Designing a minibinder against a DNA-binding phage protein from Pseudomonadota

The chemical problem at this site was to cover a hydrophobic patch while accommodating both positive and negative charges around it. The target was a DNA-binding phage protein from Pseudomonadota, and the binder was a helical design of 92 residues. All structures and binding effects described here were computed, and none was measured.

Target sequence: MALTRDFKETVKARAERDPEFRVALLEEALDAFLNADLNTGKVLLRDYVNATVGFEQLGAQLQKSPKSLMRMLGERGNPRADNLFAVVAHLKAHEGVSFSVRRSGRP

Starting binder: SKEREYLFQLAAALYGVDTPEEKFEEAYEKVAKEFGIEELSKKYKDVGEFFKAFFRRLRNSKKASSELLRYVRIEIKINPELMEKLIKLLNQ

The two are predicted to dock like this:
């Protein structure tokens, strides 16, 4: 079941004004990747990029075309690990945060 | 209120309803009925336990996309006071 356009607009507005929401969005994207849910992780990264730097600026910063980045994170994109984690590392630095991995007990 | 609006937005996202506000109440009633929200609010007085039970029902229903479930997890993590207010509202 796909999310509505109005809901996605609410998410974008929230991410634009709420740093804790933005950081949590990046965290959930990483968790999705760690659980082998590439599609959900890509969607969450796209949501983050659209609410922050945008693909034009991201492309300039990573020296890649915006269309290549959009395709990589698109529904049919299958990014190479080096490209995917270059994006993640850049966005992490944009937020000025560090992520670390901790083993949790039962969820 | 903000709490009711959040539940409306979640219900709209779950059932694919693009907003006008007049449809939010209908979507809320569907979510409340299908997932037994009032029953859960009576059974679980702790906000964390309520949302664990609700999230389990939502995930098990397979009606919510993985993306929606992730946004629900975000709200649970960063806004526990809002979730507590939602429980109070549901118990009125």
């Amino acid at each position: 079941m796909a999310l509505t356009r109005d809901f996605k607009e609410t998410v974008k507005a929230r991410a634009e004004r709420d740093p804790e929401f933005r950081v949590a969005l990046l965290e959930e994207a990483l968790d999705a990747f760690l659980n082998a849910d590439l599609n959900t992780g890509k969607v969450l990264l796209r949501d983050y990029v659209n609410a922050t730097v945008g693909f034009e600026q991201l492309g300039a910063q990573l020296q890649k075309s915006p269309k290549s980045l959009m395709r990589m994170l698109g529904e049919r994109g299958n990014p190479r690990a080096d490209n995917l984690f270059a994006v993640v590392a850049h966005l992490k630095a944009h937020e000025g945060v560090s992520f670390s991995v901790r083993r949790s007990g039962r969820p | 209120s903000k709490e009711r609006e959040y539940l409306f937005q979640l219900a709209a996202a779950l059932y694919g309803v693009d907003t006008p506000e007049e449809k939010f109440e209908e979507a809320y009633e569907k979510v409340a009925k299908e997932f037994g929200i009032e029953e859960l609010s009576k059974k679980y007085k702790d906000v964390g336990e309520f949302f664990k039970a609700f999230f389990r029902r939502l995930r098990n229903s397979k009606k919510a996309s993985s993306e929606l479930l992730r946004y629900v997890r975000i709200e649970i993590k960063i806004n526990p006071e809002l979730m507590e207010k939602l429980i109070k509202l549901l118990n009125q």

Initially, binder helix 5 made most of the contacts. Its Leu68, Tyr71, Ile74 and Ile78 covered hydrophobic side chains, while Arg70, Arg73 and Lys77 faced the target's acidic Glu27, Glu28 and Asp31. Each variant was compared with the baseline, meaning the best design up to that point.

The Glu67→Trp + Arg70→Lys change was predicted to hurt binding. Glu67 had formed a salt bridge with target Lys8, and Arg70 had paired with target Glu28 and Asp31. The variant could not be placed reliably on the target, and the effects of the bulky tryptophan and the shorter lysine could not be separated.

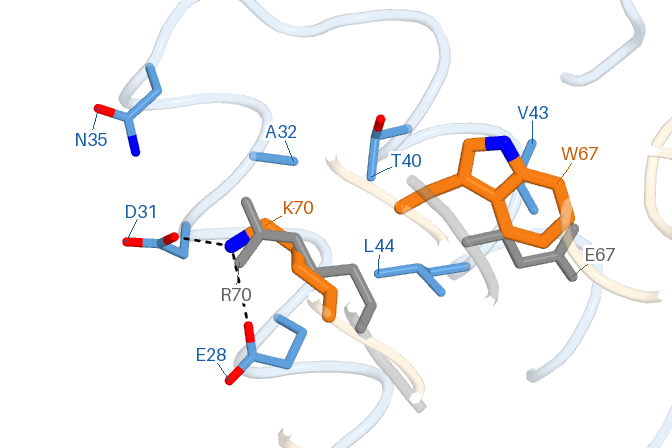
Arg70→Lys and Glu67→Trp near target Glu28, Asp31 and Val43, with old side chains gray, new ones orange and target residues blue. Dashes in these pictures mark polar contacts in a single prediction; the text goes by what most predictions agree on, which may be fewer bonds.

Modelling Tyr71→Arg gave impaired binding. The tyrosine had nestled among target Leu3, Phe7, Val11, Phe21, Leu25 and Leu44 while hydrogen bonding to Asp47. No dependable binding geometry emerged with arginine, probably because such greasy surroundings accommodate a charge poorly.

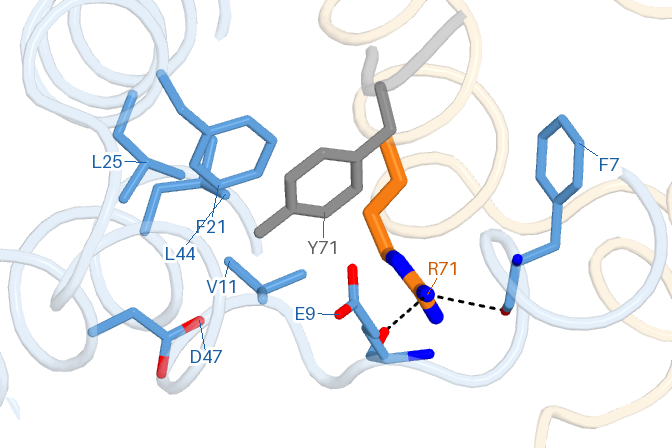
Tyr71→Arg with target residues including Phe7, Phe21, Leu44 and Asp47.

With Tyr71→Asp + Lys77→Gln in place, predicted binding was weaker than for the baseline. The pair removed both the aromatic ring and the charge that had paired with target Glu27 and Glu28. Either loss could have mattered, and the binder's placement was too uncertain to assign new contacts.

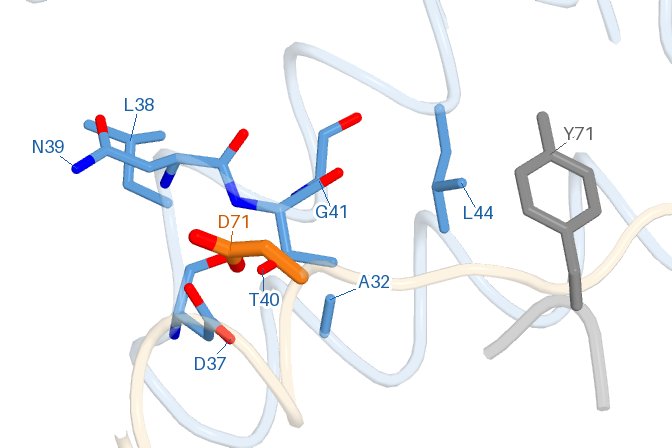
Tyr71→Asp laid onto the baseline pose, with target residues including Asp37, Thr40 and Leu44.

The computed interaction with the target benefited from Arg57→Glu. The arginine, on binder helix 4, had lacked a lasting partner. Glutamate lay against target Leu3, Thr4 and Phe7 and hydrogen bonded to both the backbone and side chain of Thr4, suggesting that this target loop suited an acceptor. The binder also shifted, bringing its Asp46 into salt bridges with target Arg14 and Arg17. This variant became the baseline.

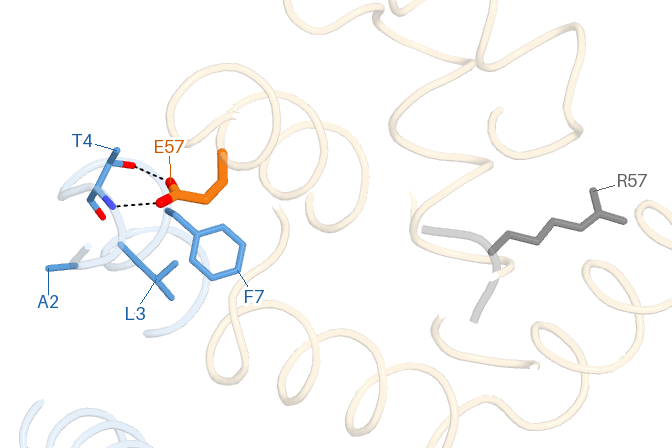
Arg57→Glu beside target Leu3, Thr4 and Phe7, with the old binder laid onto the new pose.

Ala53→Phe on the binder brought predicted binding down. This helix 4 alanine had touched target Phe7 and Thr10, whereas phenylalanine kept only Phe7, and binder Asp46 lost its salt bridge to target Arg14. The ring was probably too large for the helix to sit as closely.

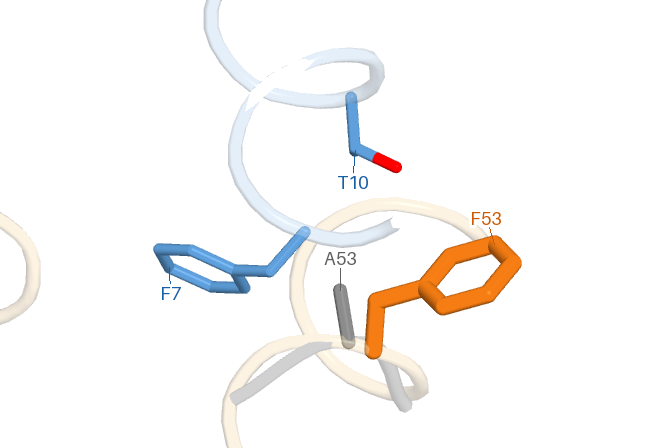
Ala53→Phe beside target Phe7 and Thr10.

The Glu57→Leu + Glu75→Phe change hurt binding in the prediction. Leucine could not maintain the hydrogen bonds to target Thr4, and position 75 traded a salt bridge with target Arg14 for contact with Phe21. The binder moved, and its Asp46 lost both arginine partners. The added hydrophobic contact apparently did not repay the polar losses.

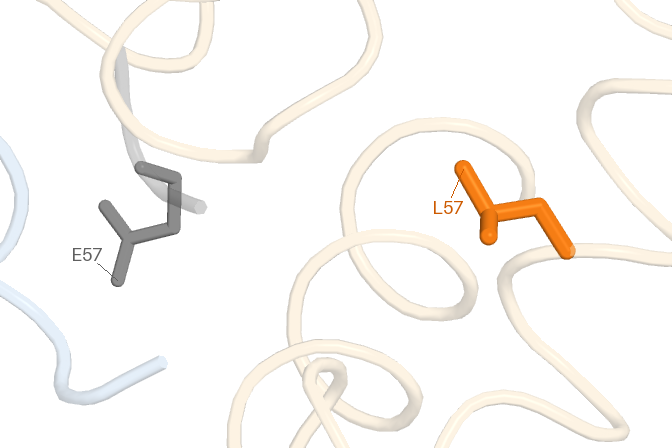
Glu57→Leu, with the old binder laid onto the new pose and no target residue near enough to draw.

For Asp46→Glu + Ile78→Leu, the model indicated improved binding. On helix 4, Glu46 gave up the salt bridge to target Arg14 but kept the one to Arg17, lay along target Ala13 and both arginines, and no longer sat near the negative Asp18. Binder Tyr44 and Val47 gained contacts in the same region. Leu78 touched target Glu20 and Phe21 just as isoleucine had. Both mutations were carried forward.

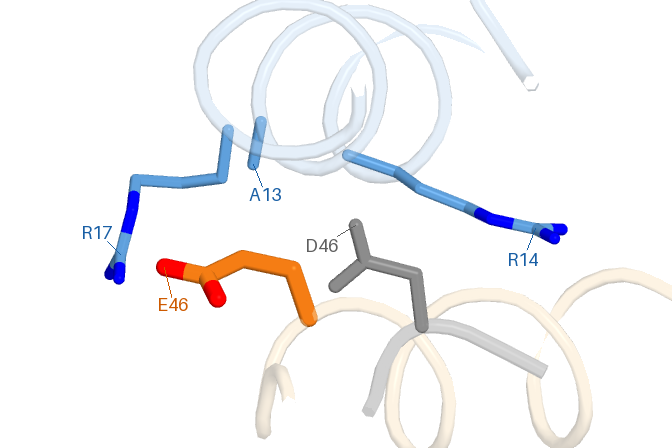
Asp46→Glu beside target Ala13, Arg14 and Arg17, with the old binder laid onto the new pose.

With Glu57→Ala + Arg73→Gln, binding was expected to be far weaker. Alanine gave up the hydrogen bonds to target Thr4, while glutamine only grazed target Glu28, where arginine had paired with both Glu28 and Asp31. Losing polar anchors on two helices at once may explain the size of the drop.

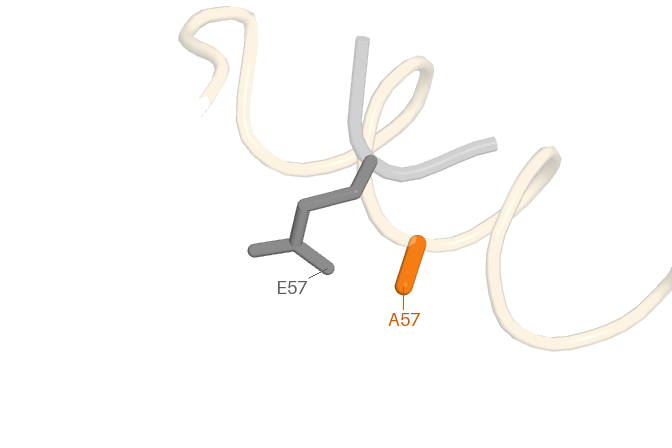
Glu57→Ala, with the old binder laid onto the new pose and no target residue within drawing range.

The modelled interaction suffered with Val17→Thr + Glu46→Asp. Binder position 17, in a loop, made no persistent contact either way. Aspartate regained the salt bridge to target Arg14 but again approached Asp18, and binder Tyr44 and Val47 lost packing. This hinted that glutamate's extra reach was worth more than another ion pair.

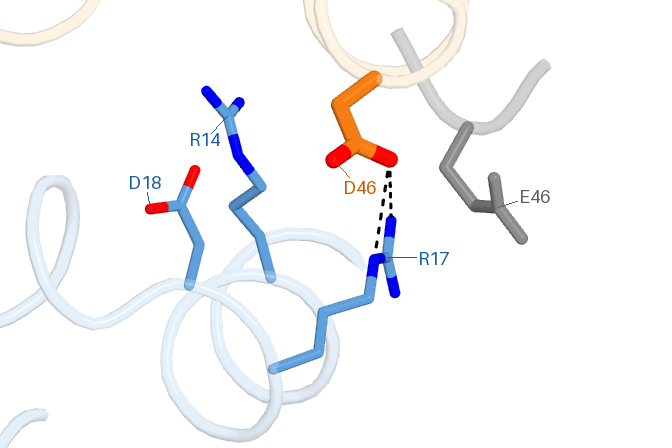
Glu46→Asp near target Arg14, Arg17 and Asp18, with the old binder laid onto the new pose.

Ala13→Ile + Glu57→Arg on the binder sent predicted binding sharply down, and no trustworthy complex emerged. Binder Ala13 had no regular partner in the baseline, whereas Glu57 had held target Thr4. Losing that acceptor was a plausible cause, though a bulkier residue in helix 1 may have contributed.

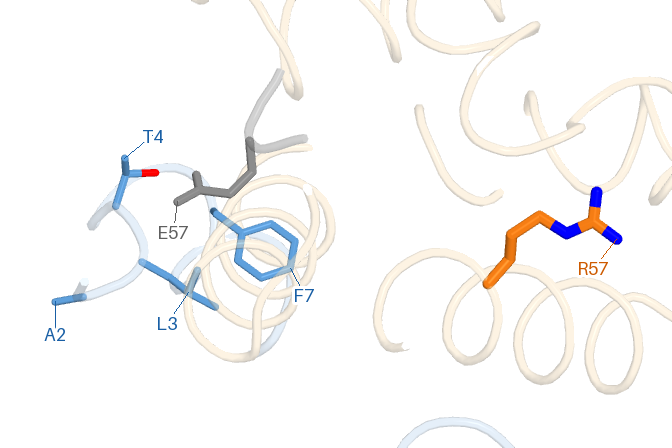
Glu57→Arg laid onto the baseline pose, beside target Leu3, Thr4 and Phe7.

The Glu67→Met + Tyr71→Glu change was predicted to hurt binding severely. It removed the salt bridge to target Lys8 and put a carboxylate where the ring had met hydrophobic residues and target Asp47. The new arrangement was unresolved, but the result fit the other charged replacements of Tyr71.

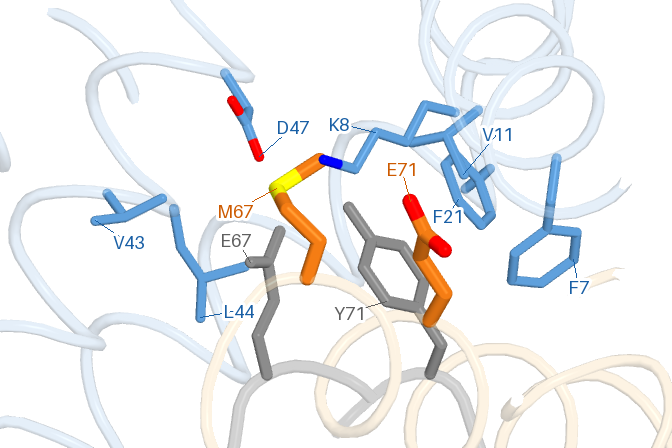
Tyr71→Glu and Glu67→Met with target residues including Phe7, Lys8, Val43 and Asp47.

Modelling Glu46→Asp + Ala64→Pro returned impaired binding. Binder loop position 64 had no stable contact before or after. Aspartate again sat near target Asp18 and lost touch with target Ala13, while binder Tyr44 and Val47 lost packing. Seeing this with a different companion mutation strengthened the case for glutamate.

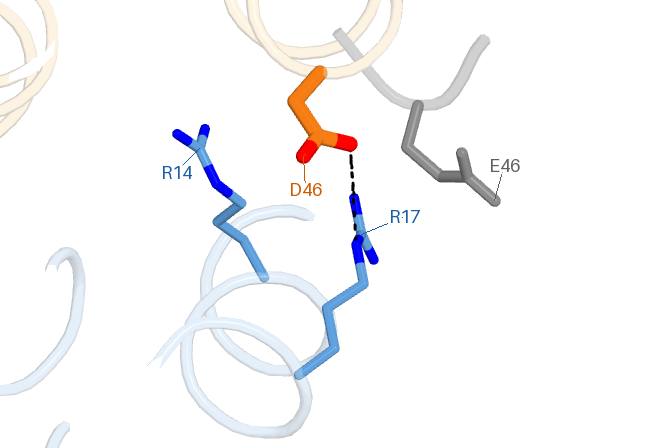
Glu46→Asp near target Arg14 and Arg17, with the old binder laid onto the new pose.

With Tyr44→Glu + Glu57→Arg in place, computed binding was far weaker than for the baseline. Tyr44, in a binder loop, had rested on target Arg17 and Asp18 and hydrogen bonded to the Arg17 backbone. Neither new residue engaged the target consistently, and the binder shifted, plausibly because it had lost its hold toward both ends of helix 4.

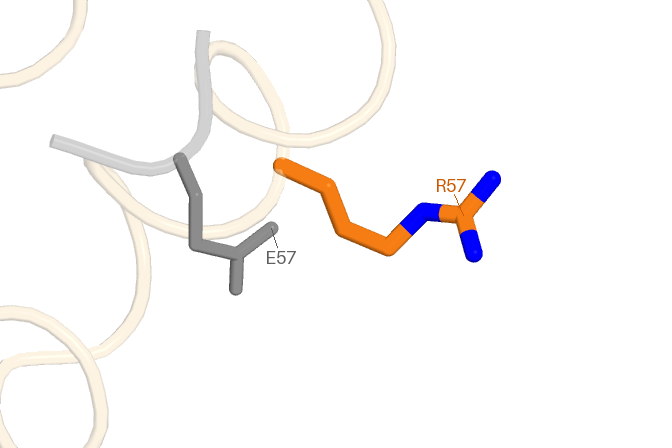
Glu57→Arg, with the old binder laid onto the new pose and no target residue close enough to show.

The predicted interaction suffered badly in the Phe51→Gln + Lys77→Arg variant. Arginine preserved the salt bridges to target Glu27 and Glu28, and glutamine lost only a glancing contact with target Arg14. Yet the pose changed, and binder Tyr44 and Glu46 lost some packing. Phe51 may have supported the binder's own fold, but the direct contacts explained little.

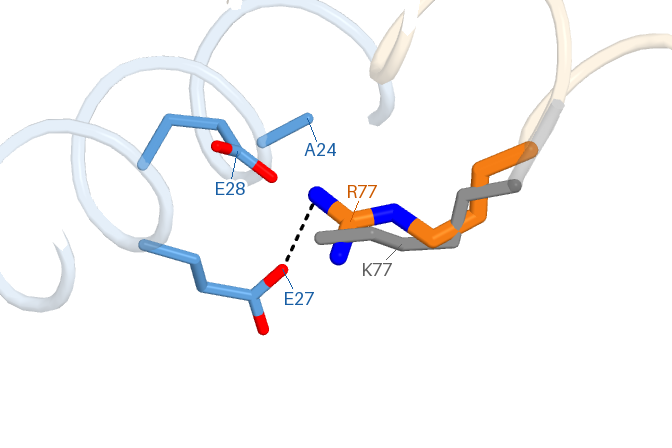
Lys77→Arg beside target Ala24, Glu27 and Glu28.

Val47→Lys + Glu67→Gln on the binder took modelled binding far below the baseline. Valine had leaned on target Arg14, which lysine hardly reached, perhaps through repulsion between like charges. Gln67 kept contact with target Val43 but lost Leu3 and the Lys8 salt bridge.

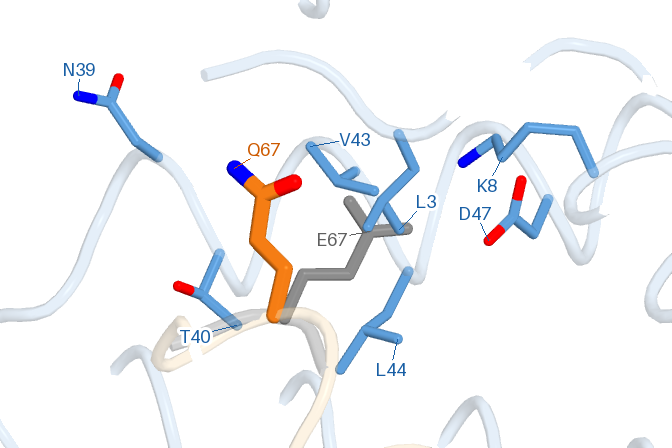
Glu67→Gln with target residues including Leu3, Lys8, Val43 and Asp47.

The Phe54→Leu + Ser61→Gln change was predicted to help binding. Both sat on helix 4, where leucine preserved contact with target Phe7 and the longer glutamine reached target Met1, which serine had not. Binder Leu68 regained target Phe7, while binder Glu67 exchanged target Leu3 and Lys8 for Thr40. A better fit around the target's N-terminus seemed likely, though neither mutation was tested alone. Both joined the baseline.

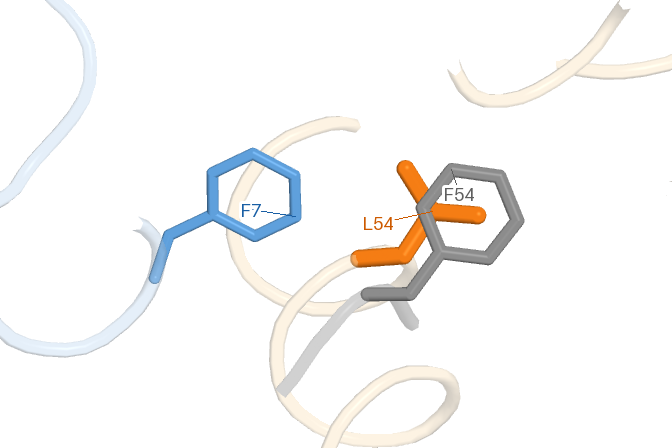
Phe54→Leu beside target Phe7.

For Glu57→Ala + Arg70→Lys, the model reported impaired binding. Alanine again forfeited the hydrogen bonds to target Thr4. Lysine retained the salt bridges to target Glu28 and Asp31 but lost arginine's packing against Asp31 and Ala32, so conserving the charge did not conserve the whole contact.

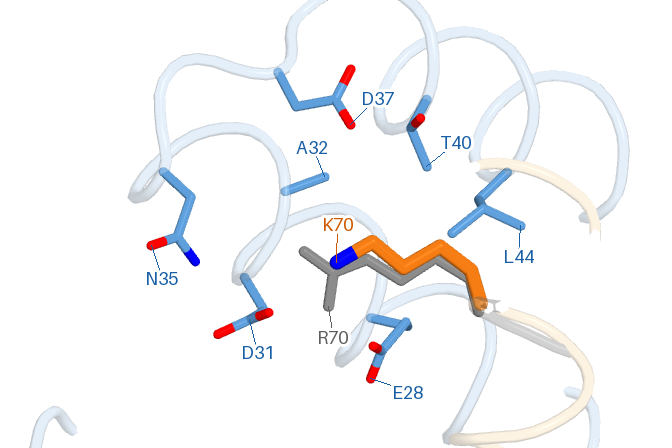
Arg70→Lys with target residues including Glu28, Asp31, Ala32 and Leu44.

With Glu39→Lys in place, expected binding was far weaker. Neither residue at this helix 3 position held on to the target, yet binder Tyr44 lost its contacts with target Arg17 and Asp18. The charge reversal may have disturbed the nearby binder loop or reduced attraction to the target's arginines, but no direct contact explained it.

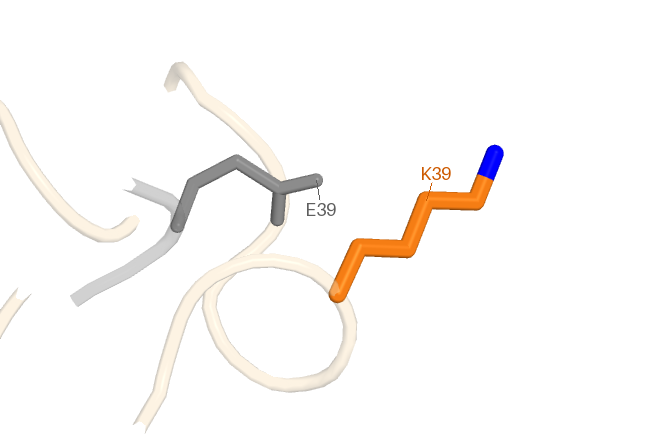
Glu39→Lys, with the old binder laid onto the new pose and no target residue near enough to draw.

The computed interaction suffered with Lys30→Glu + Ala64→Pro. These binder positions, in helix 2 and a loop, made no sustained target contact in either form. Binder Glu67 recovered its salt bridge to target Lys8, but binder Tyr44 lost its hydrogen bond to target Arg17. The effect was presumably indirect.

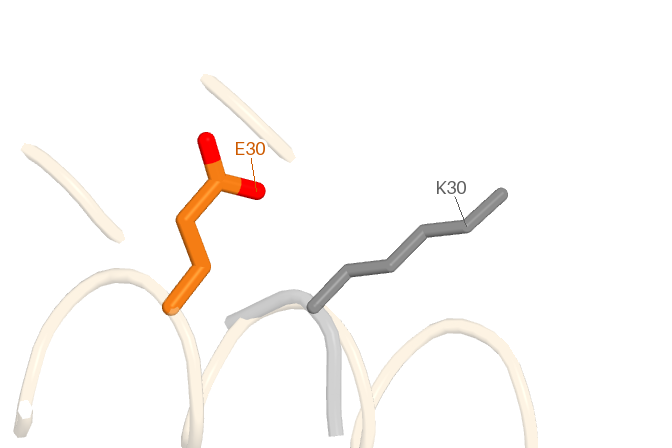
Lys30→Glu, with the old binder laid onto the new pose and no target residue within drawing range.

The best design overall carried Asp46→Glu + Phe54→Leu + Arg57→Glu + Ser61→Gln + Ile78→Leu. It was predicted to bind far better than the starting binder, with a confidently modelled interface.

Final binder: SKEREYLFQLAAALYGVDTPEEKFEEAYEKVAKEFGIEELSKKYKEVGEFFKALFRELRNQKKASSELLRYVRIEIKLNPELMEKLIKLLNQ

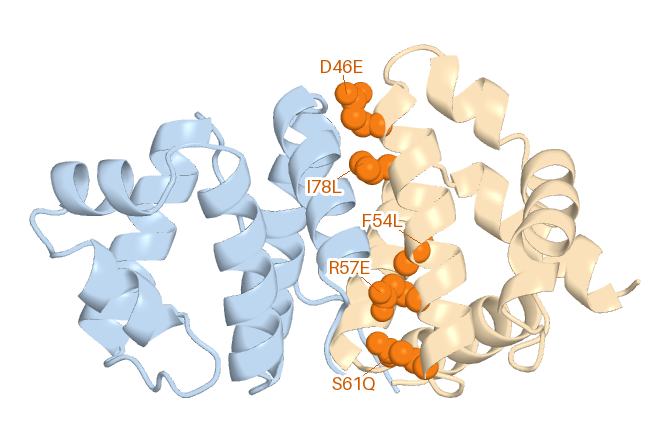
The final complex, with the target pale blue, the binder pale orange and side chains that differ from the start as orange spheres.

Taken together, the predictions favored a hydrophobic center built from binder helices 4 and 5, with Phe50, Leu54, Leu68, Tyr71, Ile74 and Leu78 covering the patch around target Phe7 and Phe21. Tyrosine at 71 supplied both a ring and a hydrogen-bonding hydroxyl, and position 53 fared better small. Around that center, they favored glutamate at binder position 57 for target Thr4, glutamate at 46 with Tyr44 and Val47 for the target's Arg14 and Arg17, and binder Arg70, Arg73 and Lys77 opposite the acidic stretch. Gln61, introduced with Leu54, extended coverage to the target's N-terminus.

The predictions argued against a charge at binder position 71, a large ring at 53 and lysine at 39, and, on evidence mostly from paired mutations, against shortening Glu46 or replacing Glu57. Even positions away from the interface called for care, since mutating them could dislodge the modelled contacts of Tyr44.